Antibody design against the RelE toxin

This site on RelE, a bacterial addiction module toxin, posed a problem of mixed chemistry. A helical face carrying both acidic and basic side chains lay beside loops rich in glycine and aliphatic residues, so an antibody Fv had to accommodate charges, exposed backbone and nonpolar patches together. All structures and binding effects described here were computed, and none was tested by experiment.

Target sequence: MFVRHFVGGVLRVEILDACLKELRSFPKEVLRDFLDATAKLETGLILSMPLSRSLPSLGAGVHELRLKGKSGIFRVIYFMKKKEAFYMVHAFTKKSQKTPQKNIKLALKRIKRFK

Starting Fv: VH: DVQLQESGPSLVKPSQTLSLTCSVTGDSVTNRFWSWIRKFPGNRLEYMGYVSVSGSTDYNPSLKSRISITRDTSKNQYYLDLNSVTTEDTATYYCANGAFQYWGQGTLVTVSA VL: DIVLTQSPATLSVTPGNSVSLSCRASQSIDSRLHWYQQKSHESPRLLIKFASSAPSGIPSRFSGSGSGTDFTLSINSVETEDFGMYFCQQLYQLPLTFGGGTKLEIK

Folding the sequences together gives this model.
Amino acid sequence: MFVRHFVGGVLRVEILDACLKELRSFPKEVLRDFLDATAKLETGLILSMPLSRSLPSLGAGVHELRLKGKSGIFRVIYFMKKKEAFYMVHAFTKKSQKTPQKNIKLALKRIKRFK
Amino acid sequence: DVQLQESGPSLVKPSQTLSLTCSVTGDSVTNRFWSWIRKFPGNRLEYMGYVSVSGSTDYNPSLKSRISITRDTSKNQYYLDLNSVTTEDTATYYCANGAFQYWGQGTLVTVSA
Amino acid sequence: DIVLTQSPATLSVTPGNSVSLSCRASQSIDSRLHWYQQKSHESPRLLIKFASSAPSGIPSRFSGSGSGTDFTLSINSVETEDFGMYFCQQLYQLPLTFGGGTKLEIK
């Protein structure tokens, strides 16, 4: 569970344990930008490009955070459930040798389990 | 519980800089967005701006370059500086978190010659 | 900037009666509207979030409705502690803006 969950906030941000492990590998400056983005979501502010992009092909309410650091480009897939909370489900880098499809499939699997 | 308290002068002369401090207890100033809001005579509220977790800022365009919001993590405080004030800046100033759930008590600042 | 227009400016009511306060946005803001209460010599208090959701601890006589541009705060059976100012506030875009307020006062 991510420490920045705001008690009594307008909306909650929850971080799946597997996503939290992935986030720990991000550079400090990228994590700082991630924390800013989650704090905006907790206030109820809408995130838009360039920071956040809707991913409707992955399902209603699915988005990606678009973070950039000195060492590369970073993404966090998240979704909103019933106007009550945002769930951070998969964090990854685009400098990885991994296929883009692997990241999409993993995010969908985690969203499906999460309900 | 998060608590906020404003401090600073109650009287400022025109053309001077209005400087206020918000002291935060119950949380670190680096853990949340922190905002300034003011209430004019006649009960009109105006969002002034915020400082984010990373230290980045957003300012109401109505205040343009007159406003600065900064923080000091060692004192667990954040600050409002409003430059070149006029009598139209007379208001009650509130500090609040970014979700506007925790508010300070407010401090009246009068701008008068 | 998104303009929020509250009406009426002043509403006089006898305790026990029910009232509705209006907030209209200059453009669609979906449901991204909050209602605040401010009593004399107090800081604002969040009453309703996202047009219709009441935070924990808010009396059930307060309810909110609306989406798009037209929003309503309803107070069923007004109590003496309810008198004061009521403000709507949008979170659709920066800068965040507030309505001009409705003063609820005893008849």

HC and LC mark the antibody's heavy and light chains, and residues without either label belong to the target. Numbering is sequential along each chain, not by an antibody scheme.

Trial 1. With HC Arg32→His, HC Phe33→Ile and LC Ser52→Asp, predicted binding improved over the starting design. LC Asp52 formed a salt bridge with Lys83, where serine had made no stable contact. HC Ile33 kept the phenylalanine's packing on Ala39 and Lys40 but left Asp36, and HC His32 gave up a marginal contact with Arg4. Elsewhere, HC Asn97 gained a hydrogen bond to the Gly8 backbone. The new charge pair was a plausible contributor, though no change was tested alone. All three entered the running best.

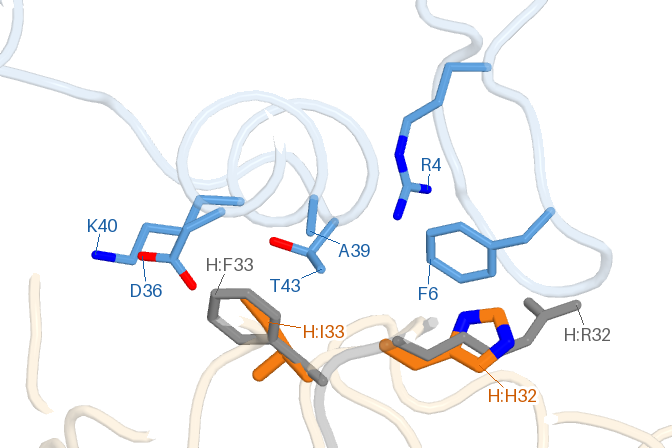
HC Phe33→Ile and HC Arg32→His are shown near Arg4, Asp36, Ala39 and Lys40, with old side chains gray, new ones orange and target residues blue. Only one of the repeated predictions is pictured each time, with dashes for its possible hydrogen bonds; the text goes by what most predictions agree on, which may be fewer bonds.

Trial 2. LC Ser53→Val was computed to be favorable. The serine had no lasting contact, whereas valine packed against Lys83. Lysine has a hydrocarbon stem beneath its charged tip, which probably suited a small nonpolar neighbor. The change was carried forward.

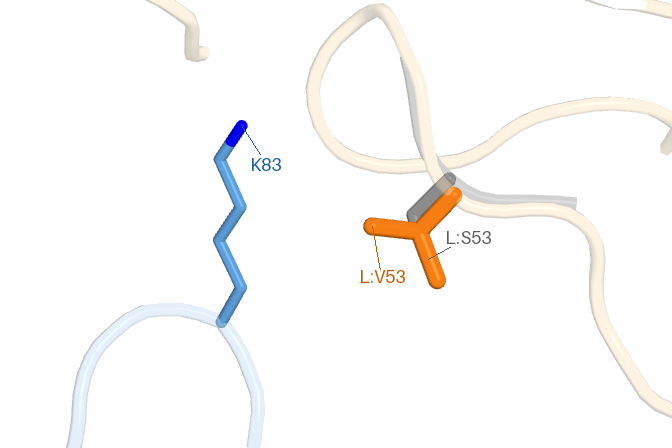
LC Ser53→Val is shown with Lys83.

Trial 3. LC Phe50→Pro greatly reduced predicted binding. Phenylalanine had spanned Val10, Leu11 and Lys83 and made a backbone hydrogen bond to Lys83. Proline retained only Val10, and LC Val53 also lost its Lys83 contact. Proline's short reach and constrained backbone may both have mattered. The running best kept phenylalanine.

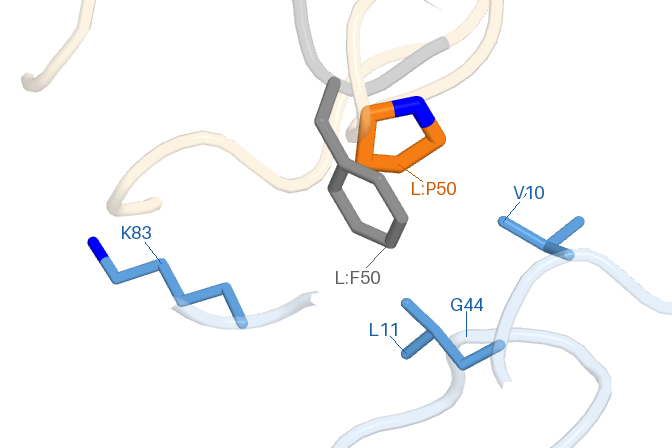
LC Phe50→Pro is shown with Val10, Leu11, Gly44 and Lys83.

Trial 4. The HC Ile33→Ser variant was predicted to bind far worse and was dropped. Isoleucine had rested on Ala39 and Lys40, but the serine variant could not be placed reliably on the target. Since both phenylalanine and isoleucine had packed here, the helix seemed to need nonpolar bulk at this position.

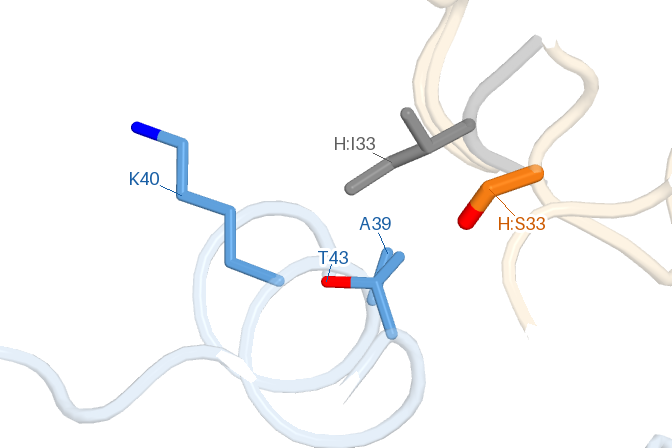
HC Ile33→Ser is shown with Ala39, Lys40 and Thr43.

Trial 5. LC Leu96→Met was computed to be unfavorable. Leucine had only grazed Leu45, and methionine made no stable contact, while HC His32 gained packing on Val7 and LC Leu91 on Leu45. These contacts did not readily explain the decline. Leucine stayed.

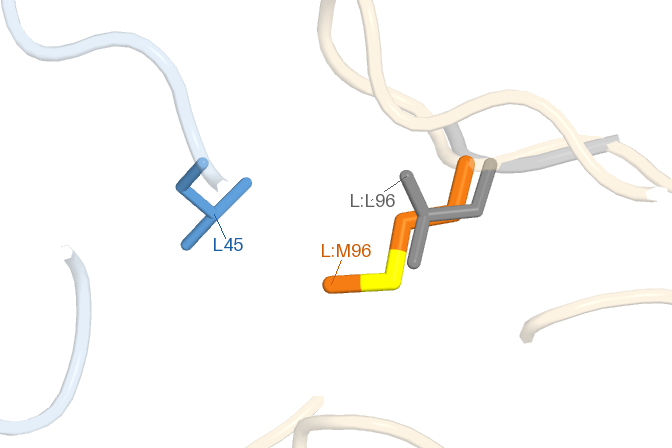
LC Leu96→Met is shown with Leu45.

Trial 6. Together, HC His32→Thr, HC Ser54→Tyr and LC Leu91→Ser reduced predicted binding. HC Thr32 gained a hydrogen bond to Glu42, and LC Ser91 added backbone hydrogen bonds with Gly44 and Leu45. However, HC Tyr54 exchanged the serine's hydrogen bonds to Asp36 for packing on Arg32 and Leu35, and HC Tyr50 lost Leu45. The losses may have outweighed the new polar contacts. None of the changes was kept.

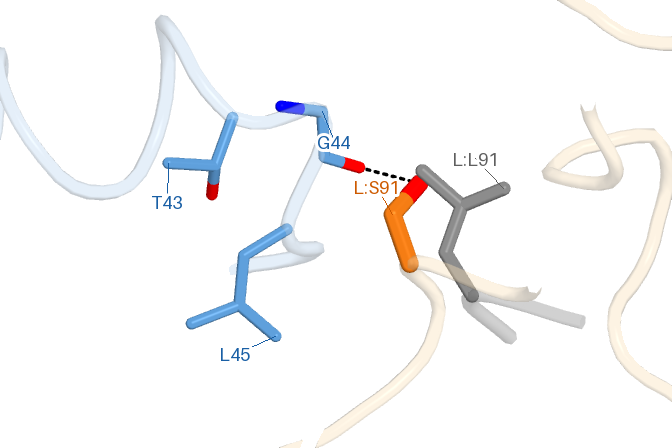
LC Leu91→Ser is shown with Thr43, Gly44 and Leu45.

Trial 7. A variant with HC Gly98→Leu, LC Lys49→Arg and LC Leu96→Ser was predicted to bind worse. HC Leu98 packed on Thr43, which glycine had only brushed, and LC Ser96 lost the faint Leu45 contact. LC Arg49 lay against Val10 without the lysine's hydrogen bond to its backbone, and HC Asn97 lost its bond to Gly8. Weaker recognition of this loop's backbone was one possible cause. The running best stood.

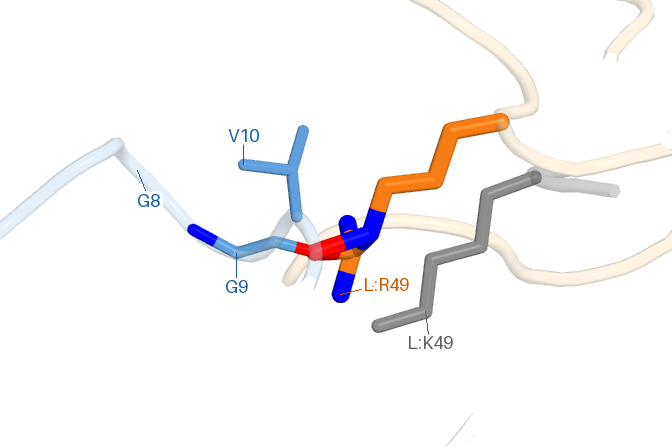
LC Lys49→Arg is shown with Gly8, Gly9 and Val10.

Trial 8. For HC Ser52→Arg, predicted binding fell sharply. Serine had hydrogen-bonded to Asp36. Arginine merely packed against that aspartate and brought its positive charge close to Lys40, while HC Val53 and HC Ser54 lost packing on the helix. Repulsion and crowding were the likely costs, and serine was retained.

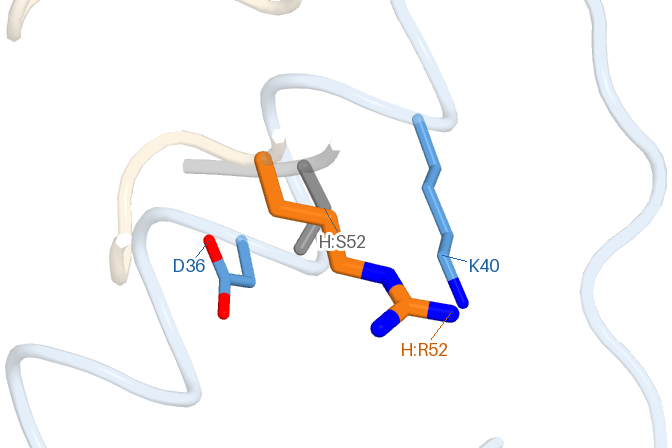
HC Ser52→Arg is shown with Asp36 and Lys40.

Trial 9. The combination of HC Val53→Pro, HC Ser54→Thr and HC Gln101→Ile was predicted to bind better. HC Pro53 lost a backbone hydrogen bond to Asp36 but extended its packing to Leu35. HC Thr54 preserved the serine's bonds to Asp36 and added contact with Arg32. HC Ile101 traded a hydrogen bond to the Gly9 backbone for packing across Gly8, Gly9 and Val10, and HC His32 gained a bond to Glu42. Broader packing around a still-bonded Asp36 may have explained the gain, which belonged to the set as a whole. This became the running best.

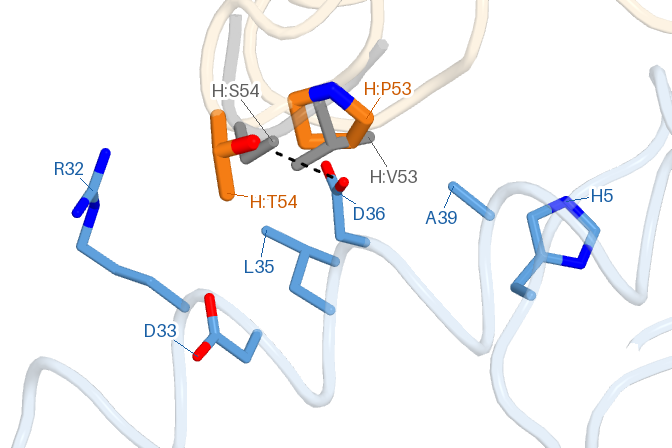
HC Val53→Pro and HC Ser54→Thr are shown with Arg32, Leu35, Asp36 and Ala39.

Trial 10. HC Thr54→Phe, HC Ser56→Leu and HC Asn97→Phe were computed to be strongly unfavorable as a group. HC Phe54 reached Leu35 and kept its backbone bond to Asp36, but the side-chain bonds from HC positions 54 and 56 to that aspartate disappeared. HC Phe97 lost the bond to Gly8 and made no stable contact. Stripping polar partners from a carboxylate was probably costly. The variant was discarded.

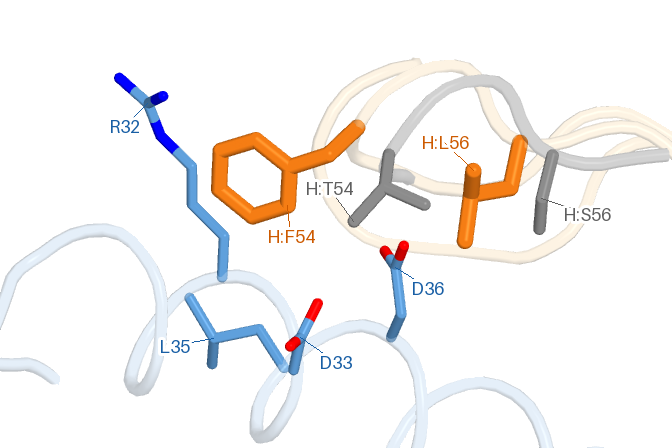
HC Thr54→Phe and HC Ser56→Leu are shown with Arg32, Asp33, Leu35 and Asp36.

Trial 11. HC Asn97→Leu, LC Ser31→Gly and LC Leu91→Met left predicted binding essentially unchanged. HC Leu97 packed on Gly8 in place of the hydrogen bond, LC Gly31 lost a slight contact with Lys83, and LC Met91 spread from Gly44 to Thr43 and Leu45. Gains and losses may have balanced, and the Gly8 bond appeared dispensable in this setting. The changes were not adopted.

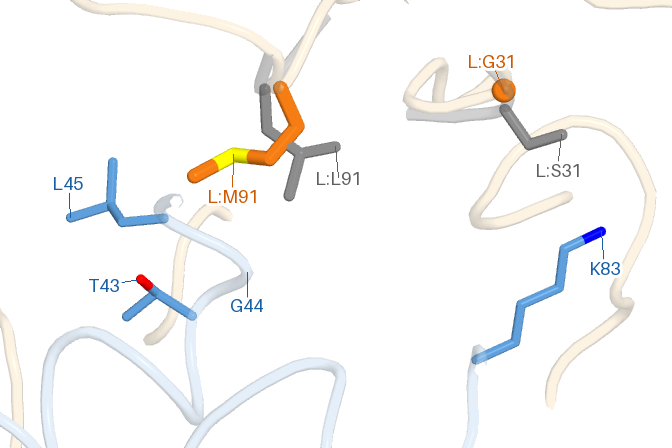
LC Leu91→Met and LC Ser31→Gly are shown with Thr43, Gly44, Leu45 and Lys83.

Trial 12. Predicted binding was reduced by HC Tyr102→Lys, LC His34→Thr and LC Phe50→Tyr. HC Lys102 lost the tyrosine's packing on Val7 and Gly8, and LC Thr34 lost a marginal Val10 contact. LC Tyr50 lay against Lys82 and Lys83, leaving Val10 and Leu11 and losing the backbone bond to Lys83. Poorer coverage of the nonpolar loop was a likely reason. The running best remained in place.

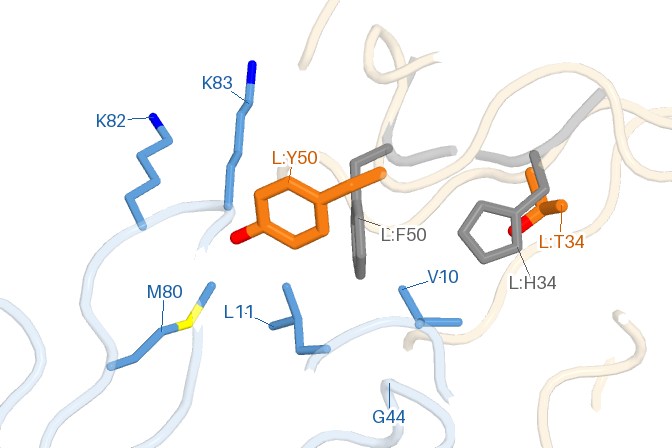
LC Phe50→Tyr and LC His34→Thr are shown with Val10, Leu11, Lys82 and Lys83.

Trial 13. With HC Ser52→Asn, HC Thr54→Tyr and HC Ile101→Leu, the design was predicted to bind much worse. HC Asn52 still hydrogen-bonded to Asp36, but HC Tyr54 again left it for Arg32 and Leu35. HC Pro53 lost packing on Leu35 and Asp36, and HC Leu101 no longer reached Val10. The pattern suggested that a ring at HC position 54 disturbed the fit against the helix, although it was never tested alone. Nothing was carried forward.

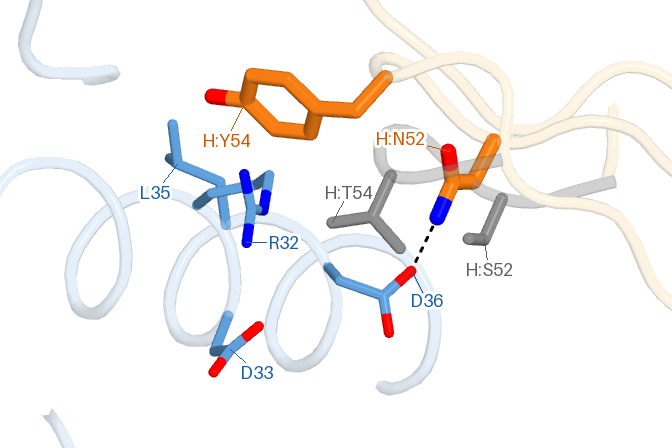
HC Thr54→Tyr and HC Ser52→Asn are shown with Arg32, Asp33, Leu35 and Asp36.

Trial 14. HC His32→Gly, HC Ile101→Leu and LC Phe50→Trp together were computed to be unfavorable. HC Gly32 lost the histidine's bond to Glu42 and most of its contact with Phe6, and HC Leu101 touched only Gly8. Despite its size, LC Trp50 held Leu11 and Lys83 but lost Val10 and the backbone bond. Each change thinned the contacts, so any could have contributed. The set was not kept.

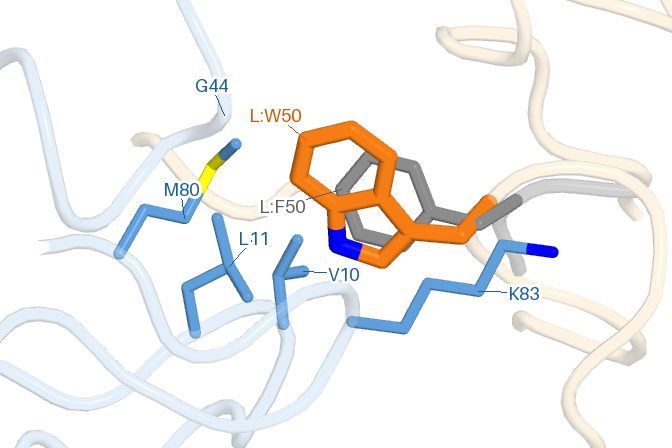
LC Phe50→Trp is shown with Val10, Leu11, Gly44 and Lys83.

Trial 15. HC Asn97→Phe, LC Arg32→Trp and LC Leu96→Arg caused a large reduction in predicted binding. HC Phe97 exchanged the Gly8 bond for packing on Phe6. LC Trp32 still packed on Ile46 but lost the arginine's bond to the Gly44 backbone, while LC Arg96 gained a bond to the Thr43 backbone and packing on Leu45. Lost hydrogen bonds or a partly buried charge might have been responsible, but the contacts did not settle it. The running best was retained.

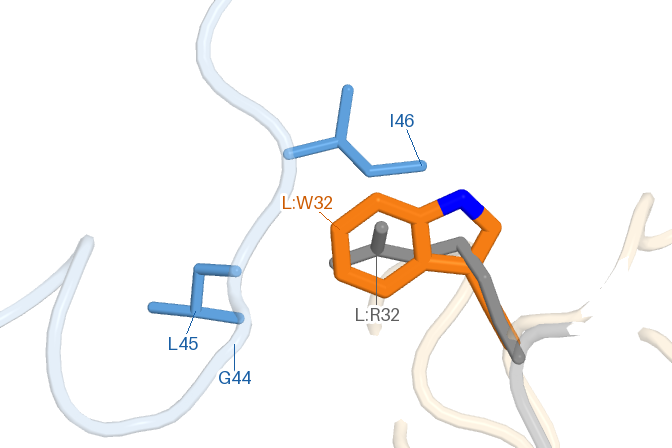
LC Arg32→Trp is shown with Gly44, Leu45 and Ile46.

Trial 16. The variant carrying HC Tyr50→Arg, HC Ser52→Arg and LC Asp52→Glu was predicted to bind far worse. The original residues had packed on Leu45, hydrogen-bonded to Asp36 and paired with Lys83, respectively. No dependable binding arrangement emerged for the variant, so its contacts could not be read. HC Arg52 was a suspect because it had been unfavorable alone. All three were set aside.

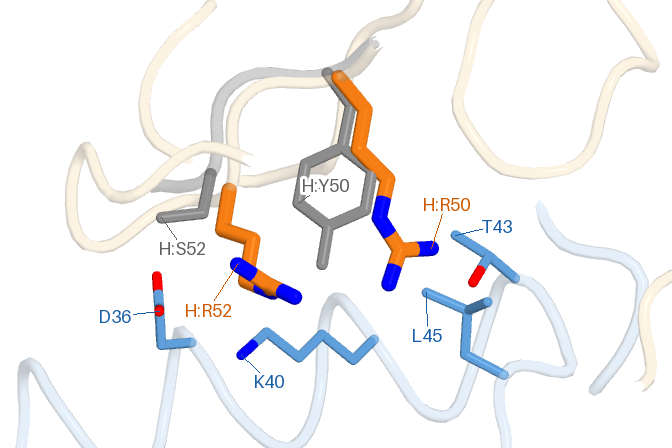
HC Ser52→Arg and HC Tyr50→Arg are laid onto the earlier design's pose, with Asp36, Lys40, Thr43 and Leu45.

Trial 17. After HC Ser56→Lys, predicted binding was about the same. A hydrogen bond to Asp36 gave way to salt bridges with Asp33 and Asp36. The cost of desolvating and ordering a flexible lysine may have offset the attraction. Serine stayed in the running best.

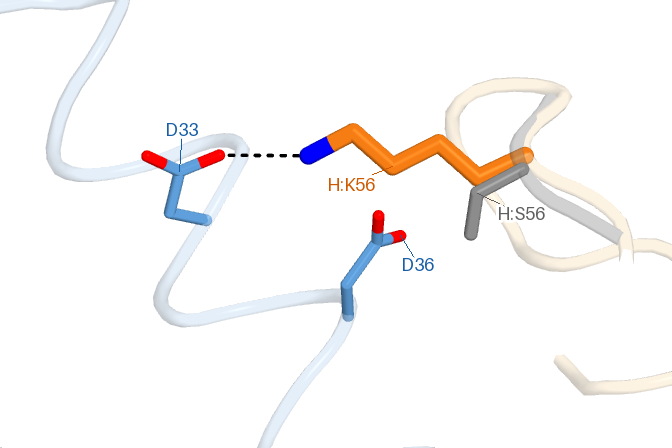
HC Ser56→Lys is shown with Asp33 and Asp36.

The best design overall came from trial 9 and was predicted to bind far better than the start, with a confidently modeled interface. It carried HC Arg32→His, HC Phe33→Ile, HC Val53→Pro, HC Ser54→Thr, HC Gln101→Ile, LC Ser52→Asp and LC Ser53→Val.

Final Fv: VH: DVQLQESGPSLVKPSQTLSLTCSVTGDSVTNHIWSWIRKFPGNRLEYMGYVSPTGSTDYNPSLKSRISITRDTSKNQYYLDLNSVTTEDTATYYCANGAFIYWGQGTLVTVSA VL: DIVLTQSPATLSVTPGNSVSLSCRASQSIDSRLHWYQQKSHESPRLLIKFADVAPSGIPSRFSGSGSGTDFTLSINSVETEDFGMYFCQQLYQLPLTFGGGTKLEIK

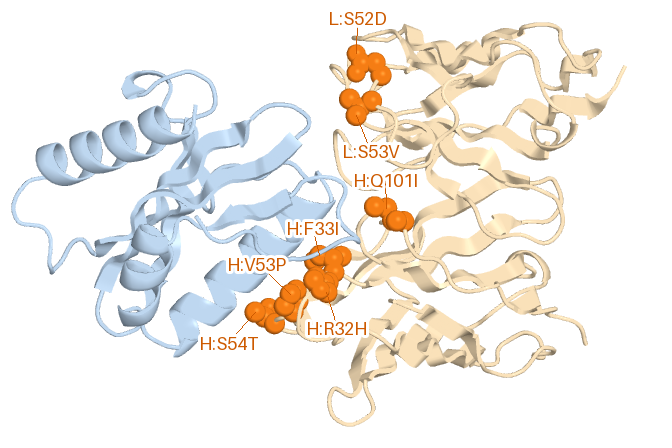
The final complex is shown with the target pale blue, the binder pale orange and side chains that differ from the start as orange spheres.

On the helix, the predictions favored small hydroxyl side chains around Asp36 at HC positions 52, 54 and 56, with lysine tolerated at 56. They favored nonpolar bulk at HC 33 against Ala39 and Lys40. At Lys83 the preferred arrangement was an acid at LC 52 beside a small hydrophobe at LC 53, with LC Phe50 bridging to Val10 and Leu11. The best model also covered the Val7 to Val10 loop with HC Ile101 and HC Tyr102, bonded the Val10 and Gly44 backbones through LC Lys49 and LC Arg32, and packed HC Tyr50, LC Tyr92 and LC Leu94 on Leu45 and Ile46, though these roles were not tested singly.

The clearest things to avoid, according to single-change predictions, were serine at HC 33, arginine at HC 52 and proline at LC 50. Aromatic rings at HC 54, larger rings at LC 50 and replacements of LC Leu96 also appeared only in variants with reduced predicted binding, mostly alongside other changes.